# Mutating a nanobody against a phage gp6-like head-tail connector protein

The starting design is a 118-residue nanobody that takes up no well-defined position on its target, a phage gp6-like head-tail connector protein from Bacillaceae. Every structure and outcome here is computed, and none of these binders has been made or measured.

Target sequence: MTEQEKNDLLNDVKSYLRITWNEEDEDLSKMIDRNIAYFKTVTGSDVDFVNDGQNRQLLLDRCRYVRNHAVEEFEENFRSEIMNLQFRLYVVEETTNGTT

Starting nanobody: QVQLQESGGGLVQAGGSLRLSCAASAAISTFYMTGWYRQAPGKERAAAAAADPDGLIVAADSVKGRFTISRDNAKNTVYLQMNSLKPEDTAVYYCAAFSKLDGWISYWGQGTQVTVSS

The two are predicted to dock like this:
């Protein structure tokens, strides 16, 4: 992700969480980075949070759960969405090698 | 190390049915997701249908209502019942299993050919 893309994501997370102050920006950026790493662990791949709106919304929802001290409920409550992400991601991985 | 072995592919006329089987060397109830992917000639591999251990199902729109995924945990086998087959369903079908143990780990079979003639 470029610096502009990282800044846009931080602003989206802040807007979603109703955070209008800047004093938490460093802590929020670290939280976002950990949540991106979580999705890499869950899928085994790098996930596109820039160009895919479903992926981006799921990241925002994870950030909300972490912020609200509810992270242990996330996987149960978003099980369908996580499974759908894993399902869609495999399609993207296979496009790079086309076969007969 | 988990091994997956597909069977049940073949040649079938349009409108016909096939049932694919995938035998696993480990308990399928322990996987986060098991399912079927397919790769048509000249196309990228695409997800067809998958299920989790509790019966949550995801499927591509192109196969909804025609393909049914099921499992037999006692036999460690996943099934894909394919009905109302169309020529565009012609592909190599791969069984896949996904585990969350030590991160996201995927296991794949060798594939079985399904050919649907018009």
């Amino acid at each position: 992700m470029t610096e502009q893309e990282k800044n846009d994501l931080l602003n989206d997370v802040k807007s979603y969480l109703r955070i209008t102050w800047n004093e938490e920006d460093e802590d929020l950026s670290k939280m976002i980075d950990r949540n991106i790493a979580y999705f890499k662990t869950v899928t085994g791949s790098d996930v596109d949070f820039v160009n895919d709106g479903q992926n981006r919304q799921l990241l925002l929802d994870r950030c909300r759960y972490v912020r609200n001290h509810a992270v242990e409920e996330f996987e149960e409550n978003f099980r369908s969405e996580i499974m759908n992400l894993q399902f869609r991601l495999y399609v993207v991985e296979e496009t790079t090698n086309g076969t007969t | 190390q988990v091994q997956l072995q597909e069977s049940g592919g073949g040649l079938v006329q349009a409108g016909g049915s096939l049932r694919l089987s995938c035998a696993a060397s480990a308990a399928i109830s322990t996987f986060y997701m098991t399912g079927w992917y397919r790769q048509a000639p000249g196309k990228e591999r695409a997800a067809a249908a998958a299920a989790d251990p509790d019966g949550l199902i995801v499927a591509a729109d192109s196969v909804k209502g025609r393909f049914t995924i099921s499992r037999d945990n006692a036999k460690n086998t996943v099934y894909l019942q394919m009905n109302s087959l169309k020529p565009e369903d012609t592909a190599v079908y791969y069984c896949a299993a996904f585990s969350k143990l030590d991160g996201w780990i995927s296991y794949w079979g060798q594939g079985t050919q399904v050919t649907v003639s018009s």

Residues are numbered sequentially along each chain, not by an antibody scheme. Mutations are always in the binder, and each variant is built on the running best and compared with it.

## Variant 1: A to V at position 51

A51 lies in CDR2 and, without a settled pose, has no contacts to assign. With valine, predicted affinity is higher, and this becomes the running best. A pose emerges in which V51 grazes target M83. So light a touch explains little; the branched side chain may instead steady CDR2.

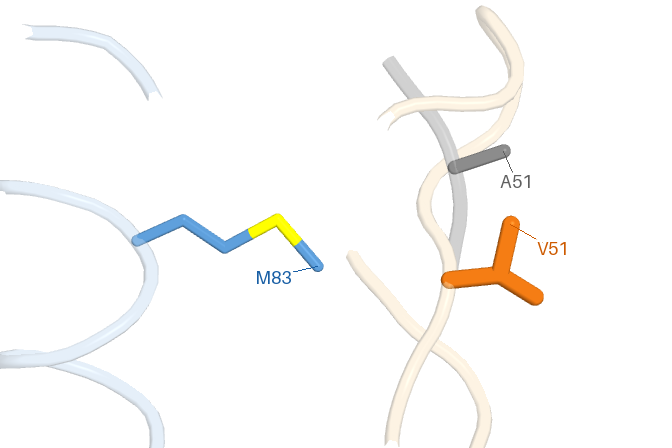
A to V at position 51 beside target M83, with the old side chain gray, the new one orange and the target's residues blue. These views use one predicted model apiece and draw its polar contacts as dashes; some don't hold up in repeat predictions, and the text doesn't count them.

## Variant 2: L to R at position 101

The binder's L101, in CDR3, makes no lasting contact with the target. The arginine variant scores about level with the running best and is not kept. R101 finds no partner either, and although binder framework residue Y37 now packs against target Y90, that brings no net benefit.

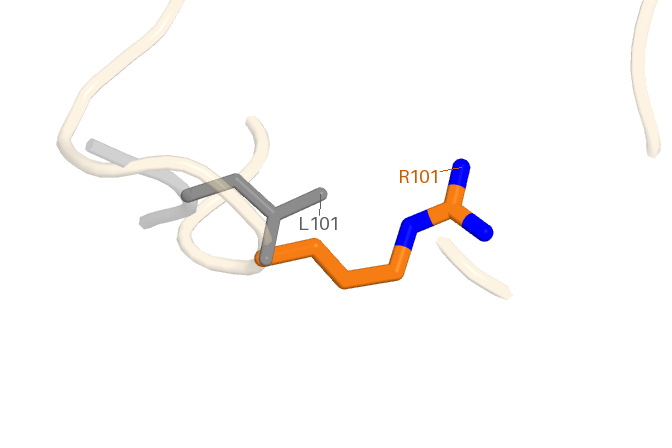
L to R at position 101, with the old binder laid onto the new pose and no target residue close enough to draw.

## Variant 3: L to Y at position 56, S to H at position 106

In CDR2, L56 rests on target R79, S80 and M83, while S106 in CDR3 brushes target E94 and T95. The pair of mutations is predicted to weaken binding. The pose becomes uncertain. Both new side chains are larger rings, and either could crowd the interface.

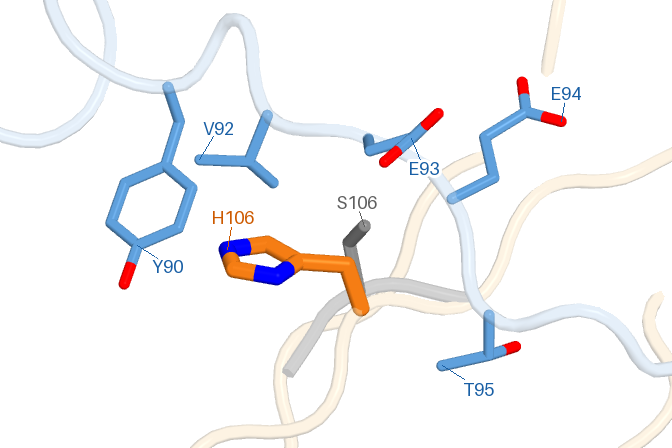
S to H at position 106 near target Y90 and V92 to T95, with the variant laid onto the earlier design's pose.

## Variant 4: V to M at position 51, L to E at position 56

Both CDR2 residues meet target M83, V51 lightly and L56 as part of its packing with target R79 and S80. This variant scores below the running best, and no reliable pose remains. Position 56 has now been changed in both unfavorable variants, suggesting that leucine suits the methionine surface, though accompanying mutations cloud each case.

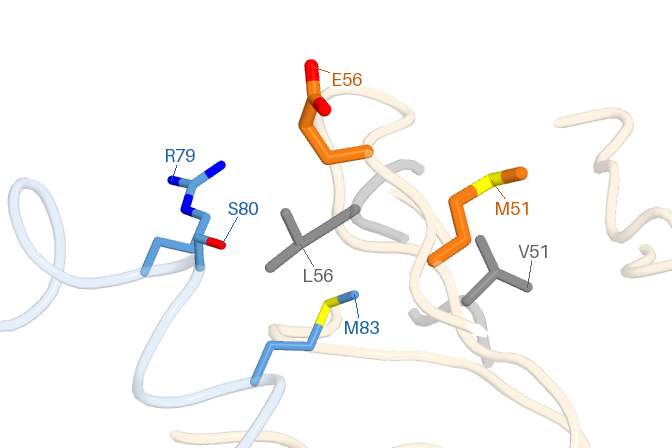
L to E at position 56 and V to M at position 51, with target R79, S80 and M83.

## Variant 5: D to S at position 102

D102 in CDR3 has no consistent target partner. Serine is predicted to stabilize the complex and is carried forward. S102 has no partner either, and binder W108 loses its packing on target E94, so the contacts do not explain the gain. Removing a negative charge may help near the target's acidic E93 and E94.

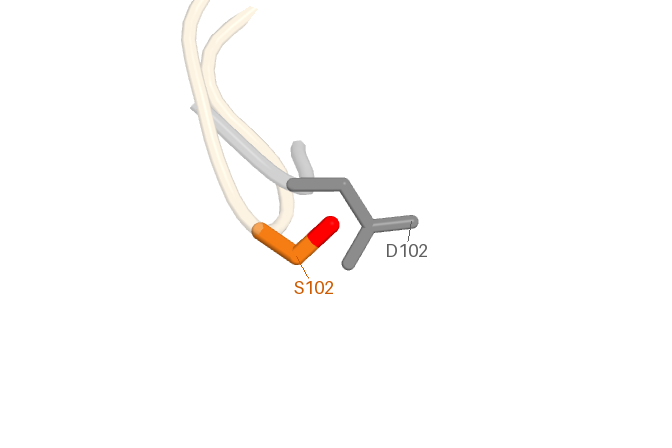
D to S at position 102, with the old binder laid onto the new pose and no target residue within drawing range.

## Variant 6: F to Y at position 98, Y to M at position 107

Within CDR3, F98 packs against target Y90 and Y107 against target T95. Predicted affinity is far lower after these mutations, and the binder has no dependable placement. The cost could come from adding a hydroxyl to a packed ring at 98, from removing the ring at 107, or both.

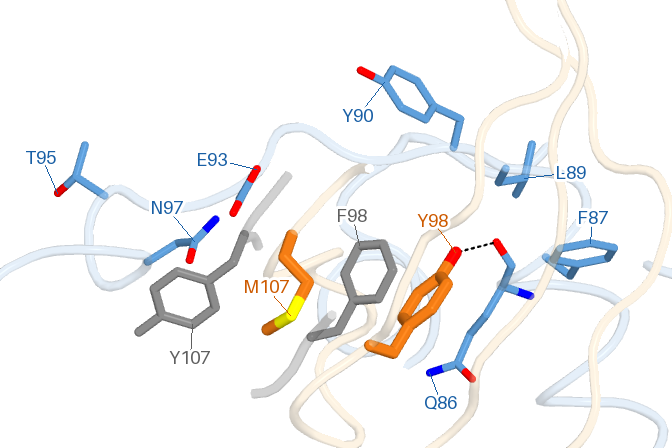
F to Y at position 98 and Y to M at position 107, with target residues including F87, Y90 and T95.

## Variant 7: F to Y at position 98, W to Y at position 104

F98 lies against target Y90. Its CDR3 neighbor W104 packs on target Q86 and Y90 and hydrogen-bonds to Y90 and the target's V42 backbone. The double tyrosine variant is inferior by the score. Its pose is unresolved. Y98 is again a suspect, but tyrosine at 104 may also fail to reproduce the indole's hydrogen-bond geometry.

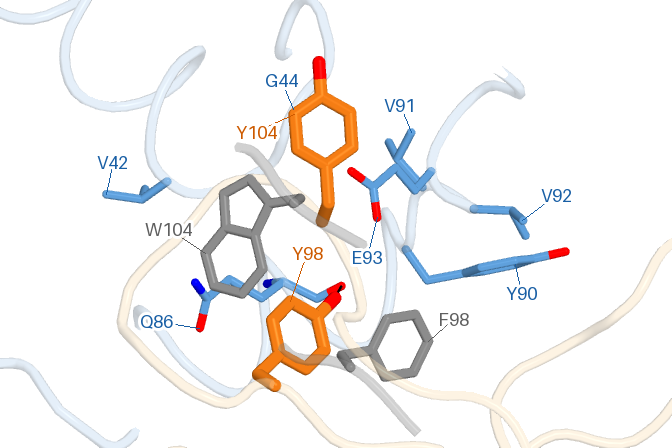
W to Y at position 104 and F to Y at position 98, with target residues including V42, Q86 and Y90.

## Variant 8: L to R at position 101, I to V at position 105

Neither L101 nor I105, both in CDR3, holds a steady target contact. Together the mutations are predicted to strengthen binding, and both join the running best.

The pose shifts. R101 forms a salt bridge with target E75, while V105 packs on target Y90 and makes a backbone-to-backbone hydrogen bond with target V91. Binder G103 gains a similar bond to target V42, and binder W104 leaves target Q86 and picks up E93. The smaller valine may let the main chains approach and pair. Arginine alone was neutral earlier, but that design still had D102, so the credit cannot be divided.

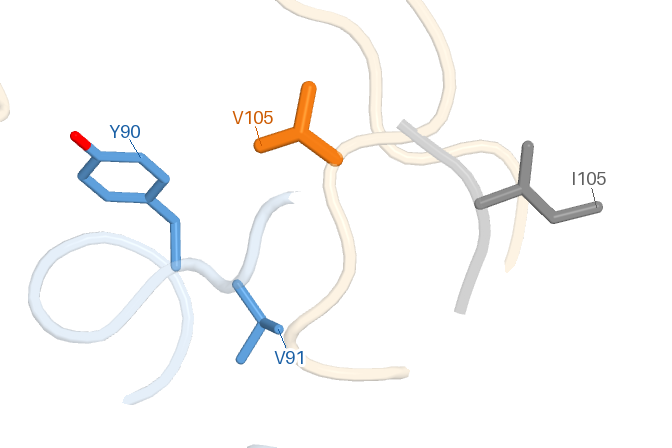
I to V at position 105 with target Y90 and V91, the old binder laid onto the new pose.

## Variant 9: S to H at position 102

S102 in CDR3 now sits in light contact with target V42 and Q86. Histidine scores below it. H102 makes no stable contact, and the pose moves, breaking the bridge from binder R101 to target E75 and the backbone bonds from binder G103 to target V42 and binder V105 to target V91. This loop conformation seems to favor a small, neutral residue at 102.

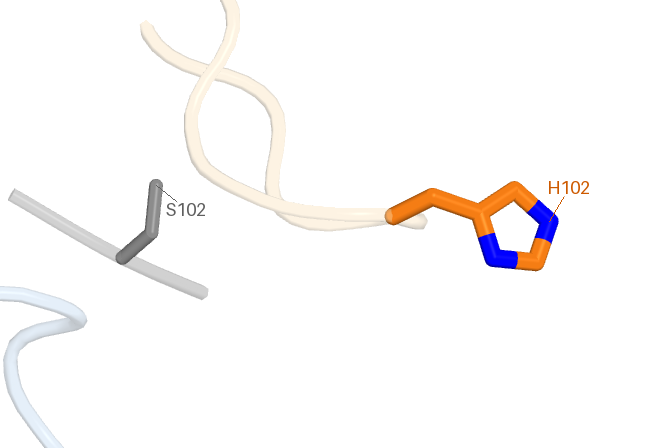
S to H at position 102, with the old binder laid onto the new pose and no target residue near enough to show.

## Variant 10: V to R at position 51

V51 in CDR2 only skims target M83. Arginine here is predicted to destabilize the complex. R51 skims the same residue, while binder M33 loses its packing on target Q86. The long, charged side chain probably acts indirectly, by disturbing neighboring binder residues.

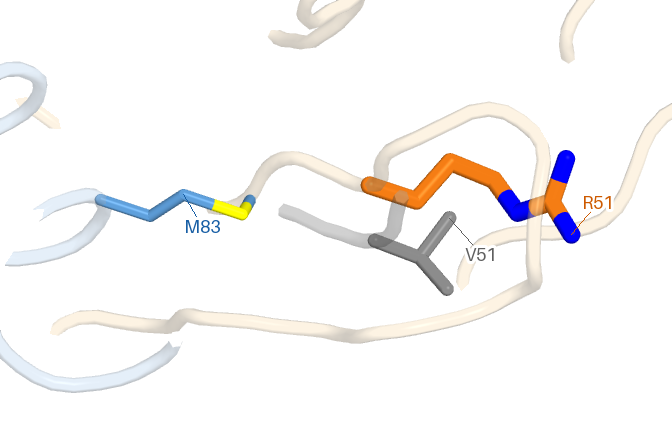
V to R at position 51, with target M83.

## Variant 11: Y to V at position 32, G to R at position 103

Y32 in CDR1 packs on target Q86 and hydrogen-bonds to it, while G103 in CDR3 bonds through its backbone to target V42 and V91. The variant scores far below the running best and has no trustworthy pose. Valine cannot supply the tyrosine's side-chain hydrogen bond, and arginine may be too large where the main chains meet. Either could be responsible.

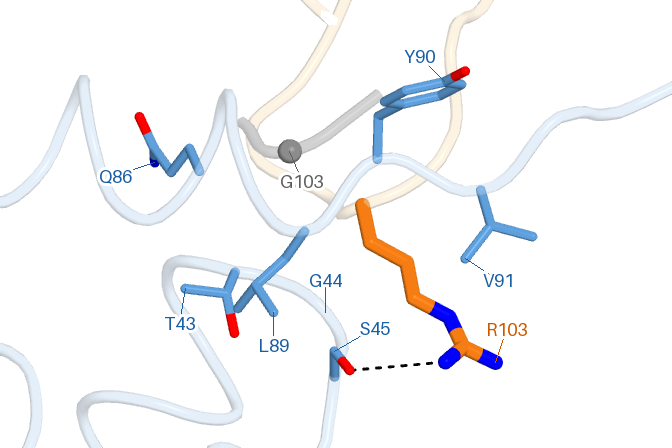
G to R at position 103, with target residues including T43, G44, Q86, Y90 and V91.

## Variant 12: Y to W at position 32

This time the CDR1 tyrosine, with its packing and hydrogen bond to target Q86, is changed alone. Predicted affinity is much lower. W32 still hydrogen-bonds to Q86 but packs on target R79 and M83 instead. Those contacts do not readily explain so large a drop, although the bigger ring may intrude on surface that CDR2 already uses.

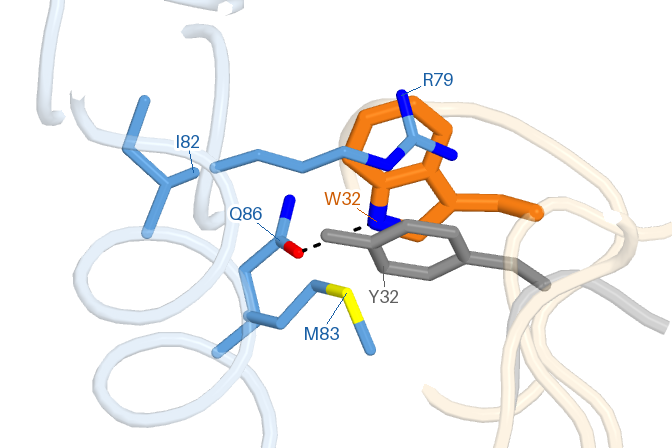
Y to W at position 32, with target R79, I82, M83 and Q86.

## Variant 13: V to D at position 51, F to Y at position 98

V51 in CDR2 lightly touches target M83, and F98 in CDR3 packs against target F87 and Y90. By the score, the combination is inferior. D51 keeps the faint M83 contact, Y98 merely grazes target Q86, F87 and Y90, and binder M33 again loses target Q86. A charge at 51 and looser aromatic packing at 98 are both plausible costs.

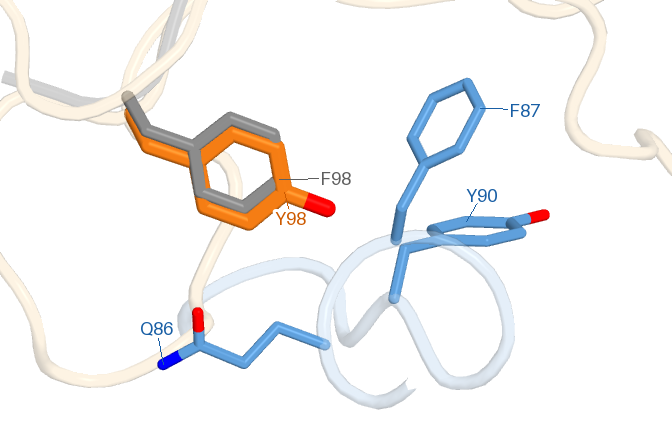
F to Y at position 98, with target Q86, F87 and Y90.

## Variant 14: D to P at position 52

D52 in CDR2 forms a salt bridge with target R79 and packs on target M83. Proline is predicted to weaken binding sharply, and the pose is no longer well defined. It removes the charge and restricts the backbone, so the loss may reflect loop shape as well as the missing bridge.

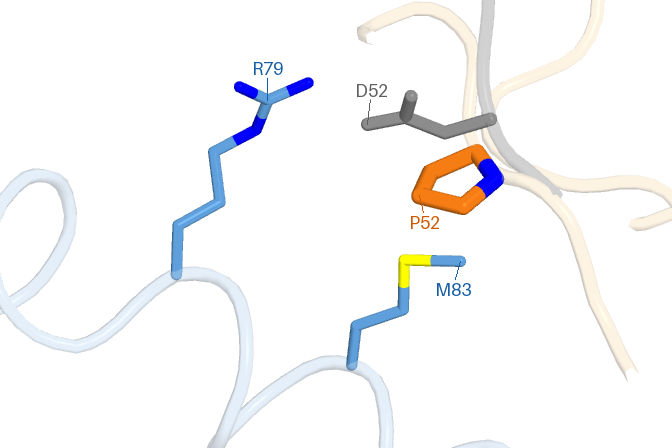
D to P at position 52 with target R79 and M83, the variant laid onto the earlier design's pose.

## Variant 15: D to N at position 54, A to G at position 59

In CDR2, D54 also makes a salt bridge with target R79, and A59 brushes target N84. Predicted affinity is lower for this pair. N54 has no steady contact, and G59 lightly touches target N84 and F87. Since asparagine keeps aspartate's shape but not its charge, the lost bridge is a likely cause, though glycine's flexibility may contribute.

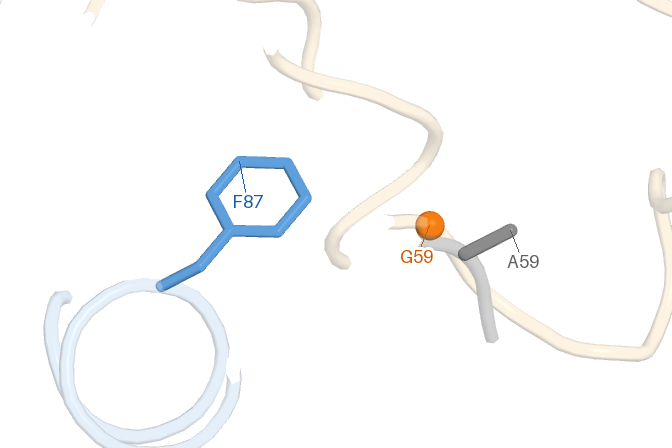
A to G at position 59, with target F87.

## Variant 16: M to L at position 33

M33 in CDR1 lies across target M83, Q86 and F87. Leucine is predicted to destabilize the complex greatly. L33 keeps M83 and F87 but misses Q86, and the pose shifts. Binder Y37 comes off target Y90, binder W104 comes off target V91, and binder G103 loses its backbone bond to target V42. Methionine's longer, unbranched chain apparently fits the helix in a way that similar hydrophobicity cannot replace.

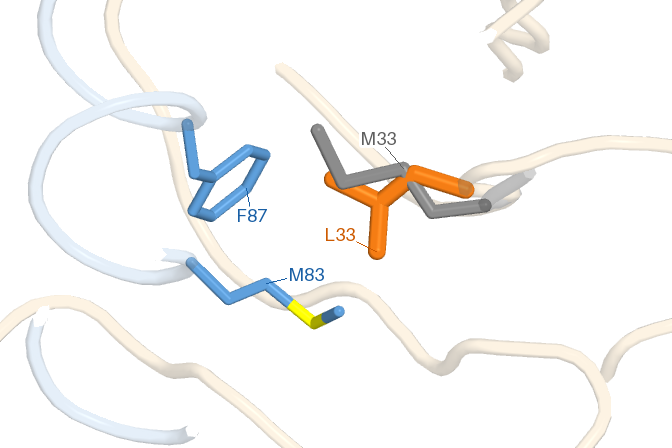
M to L at position 33 with target M83 and F87, the old binder laid onto the new pose.

## Variant 17: G to S at position 103, W to F at position 104

In CDR3, G103 makes backbone bonds with target V42 and V91, and W104 packs on target V91 and E93. The variant scores above the running best and replaces it.

S103 pairs its backbone with target T43 and V91, packs on target T43, Q86, L89 and Y90, and hydrogen-bonds to the Q86 backbone. F104 keeps the tryptophan's partners and adds target G44. Serine seems to fill a small space and satisfy a backbone group, while the smaller ring may sit more closely. Neither mutation is tried alone.

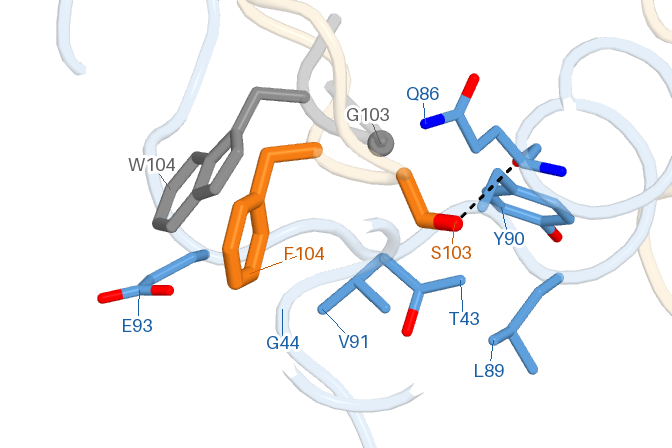
G to S at position 103 and W to F at position 104, with target T43, G44, Q86, L89, Y90, V91 and E93.

## Variant 18: I to T at position 57

I57 in CDR2 has no persistent target contact. Threonine leaves predicted affinity essentially unchanged and is not adopted. T57 only just reaches target S80, consistent with a peripheral position that accepts either branched side chain.

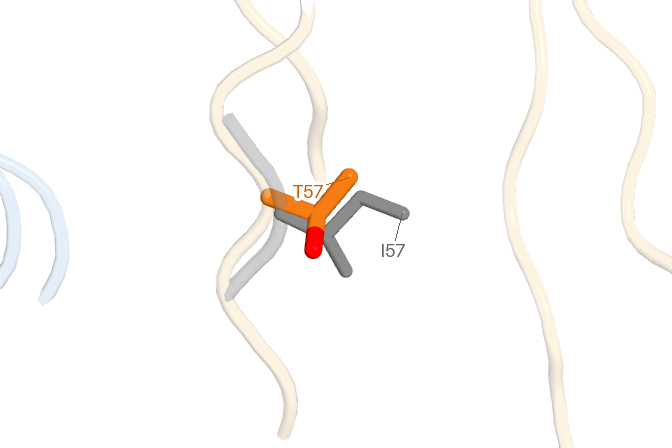
I to T at position 57, with no target residue close enough to draw.

## Variant 19: Y to I at position 32, Y to E at position 107

Y32 in CDR1 provides packing and a hydrogen bond to target Q86, whereas Y107 in CDR3 just brushes target T96. This variant is far inferior by the score, with no convincing pose. Isoleucine lacks a hydrogen-bonding side chain, and glutamate adds charge near an acidic stretch of the target. The large loss from changing position 32 alone makes it a suspect, but position 107 is not cleared.

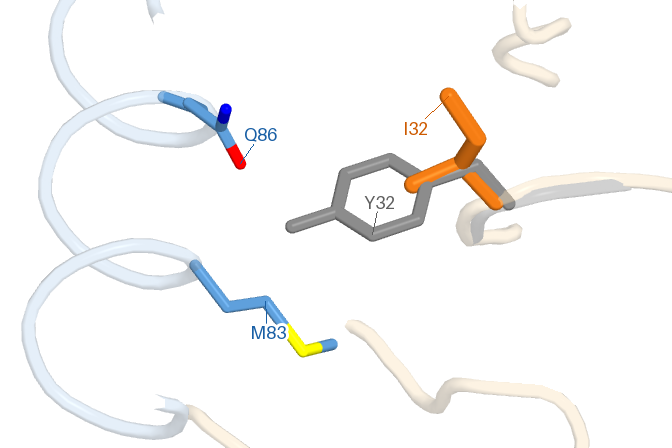
Y to I at position 32 with target M83 and Q86, the variant laid onto the earlier design's pose.

## The best design

Variant 17 is the overall best, scoring far above the start with a confidently modelled interface. It carries A to V at position 51, L to R at 101, D to S at 102, G to S at 103, W to F at 104 and I to V at 105.

Final nanobody: QVQLQESGGGLVQAGGSLRLSCAASAAISTFYMTGWYRQAPGKERAAAAAVDPDGLIVAADSVKGRFTISRDNAKNTVYLQMNSLKPEDTAVYYCAAFSKRSSFVSYWGQGTQVTVSS

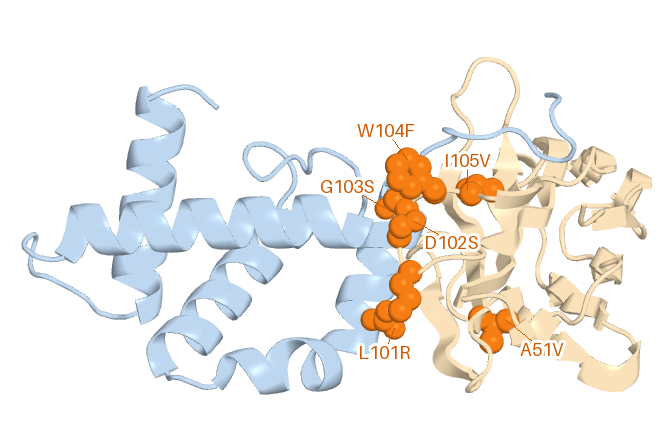
The whole final complex, with the target pale blue, the binder pale orange and side chains that differ from the start as orange spheres.

## What the predictions favor against this target

The interface centers on the target's helix from R79 to L89 and the loop that follows. The predictions favor acidic binder residues at 52 and 54 facing target R79, and hydrophobic L56 and V58 over target M83. Shape matters in CDR1, where binder Y32 holds target Q86 and binder M33 spans target M83, Q86 and F87. Target F87 is also covered by binder Y37, A47, A50 and F98, and target Y90 by binder Y37, R45, V105 and W108.

In CDR3, the predictions favor compact side chains that allow backbone pairing: serine at 102, serine at 103 against target T43 and V91, and valine at 105 against target Y90 and V91. Phenylalanine at 104 covers target G44, V91 and E93. Binder R101 is retained, but its bridge to target E75 is not among the final contacts. Valine is favored at 51 despite hardly meeting the target.

The single mutations argue against arginine at 51, proline at 52, histidine at 102, tryptophan at 32 and leucine at 33. Paired mutations give less certain warnings against aliphatic residues at 32, neutralizing D54, replacing L56 or Y107, and placing tyrosine at 98 or arginine at 103.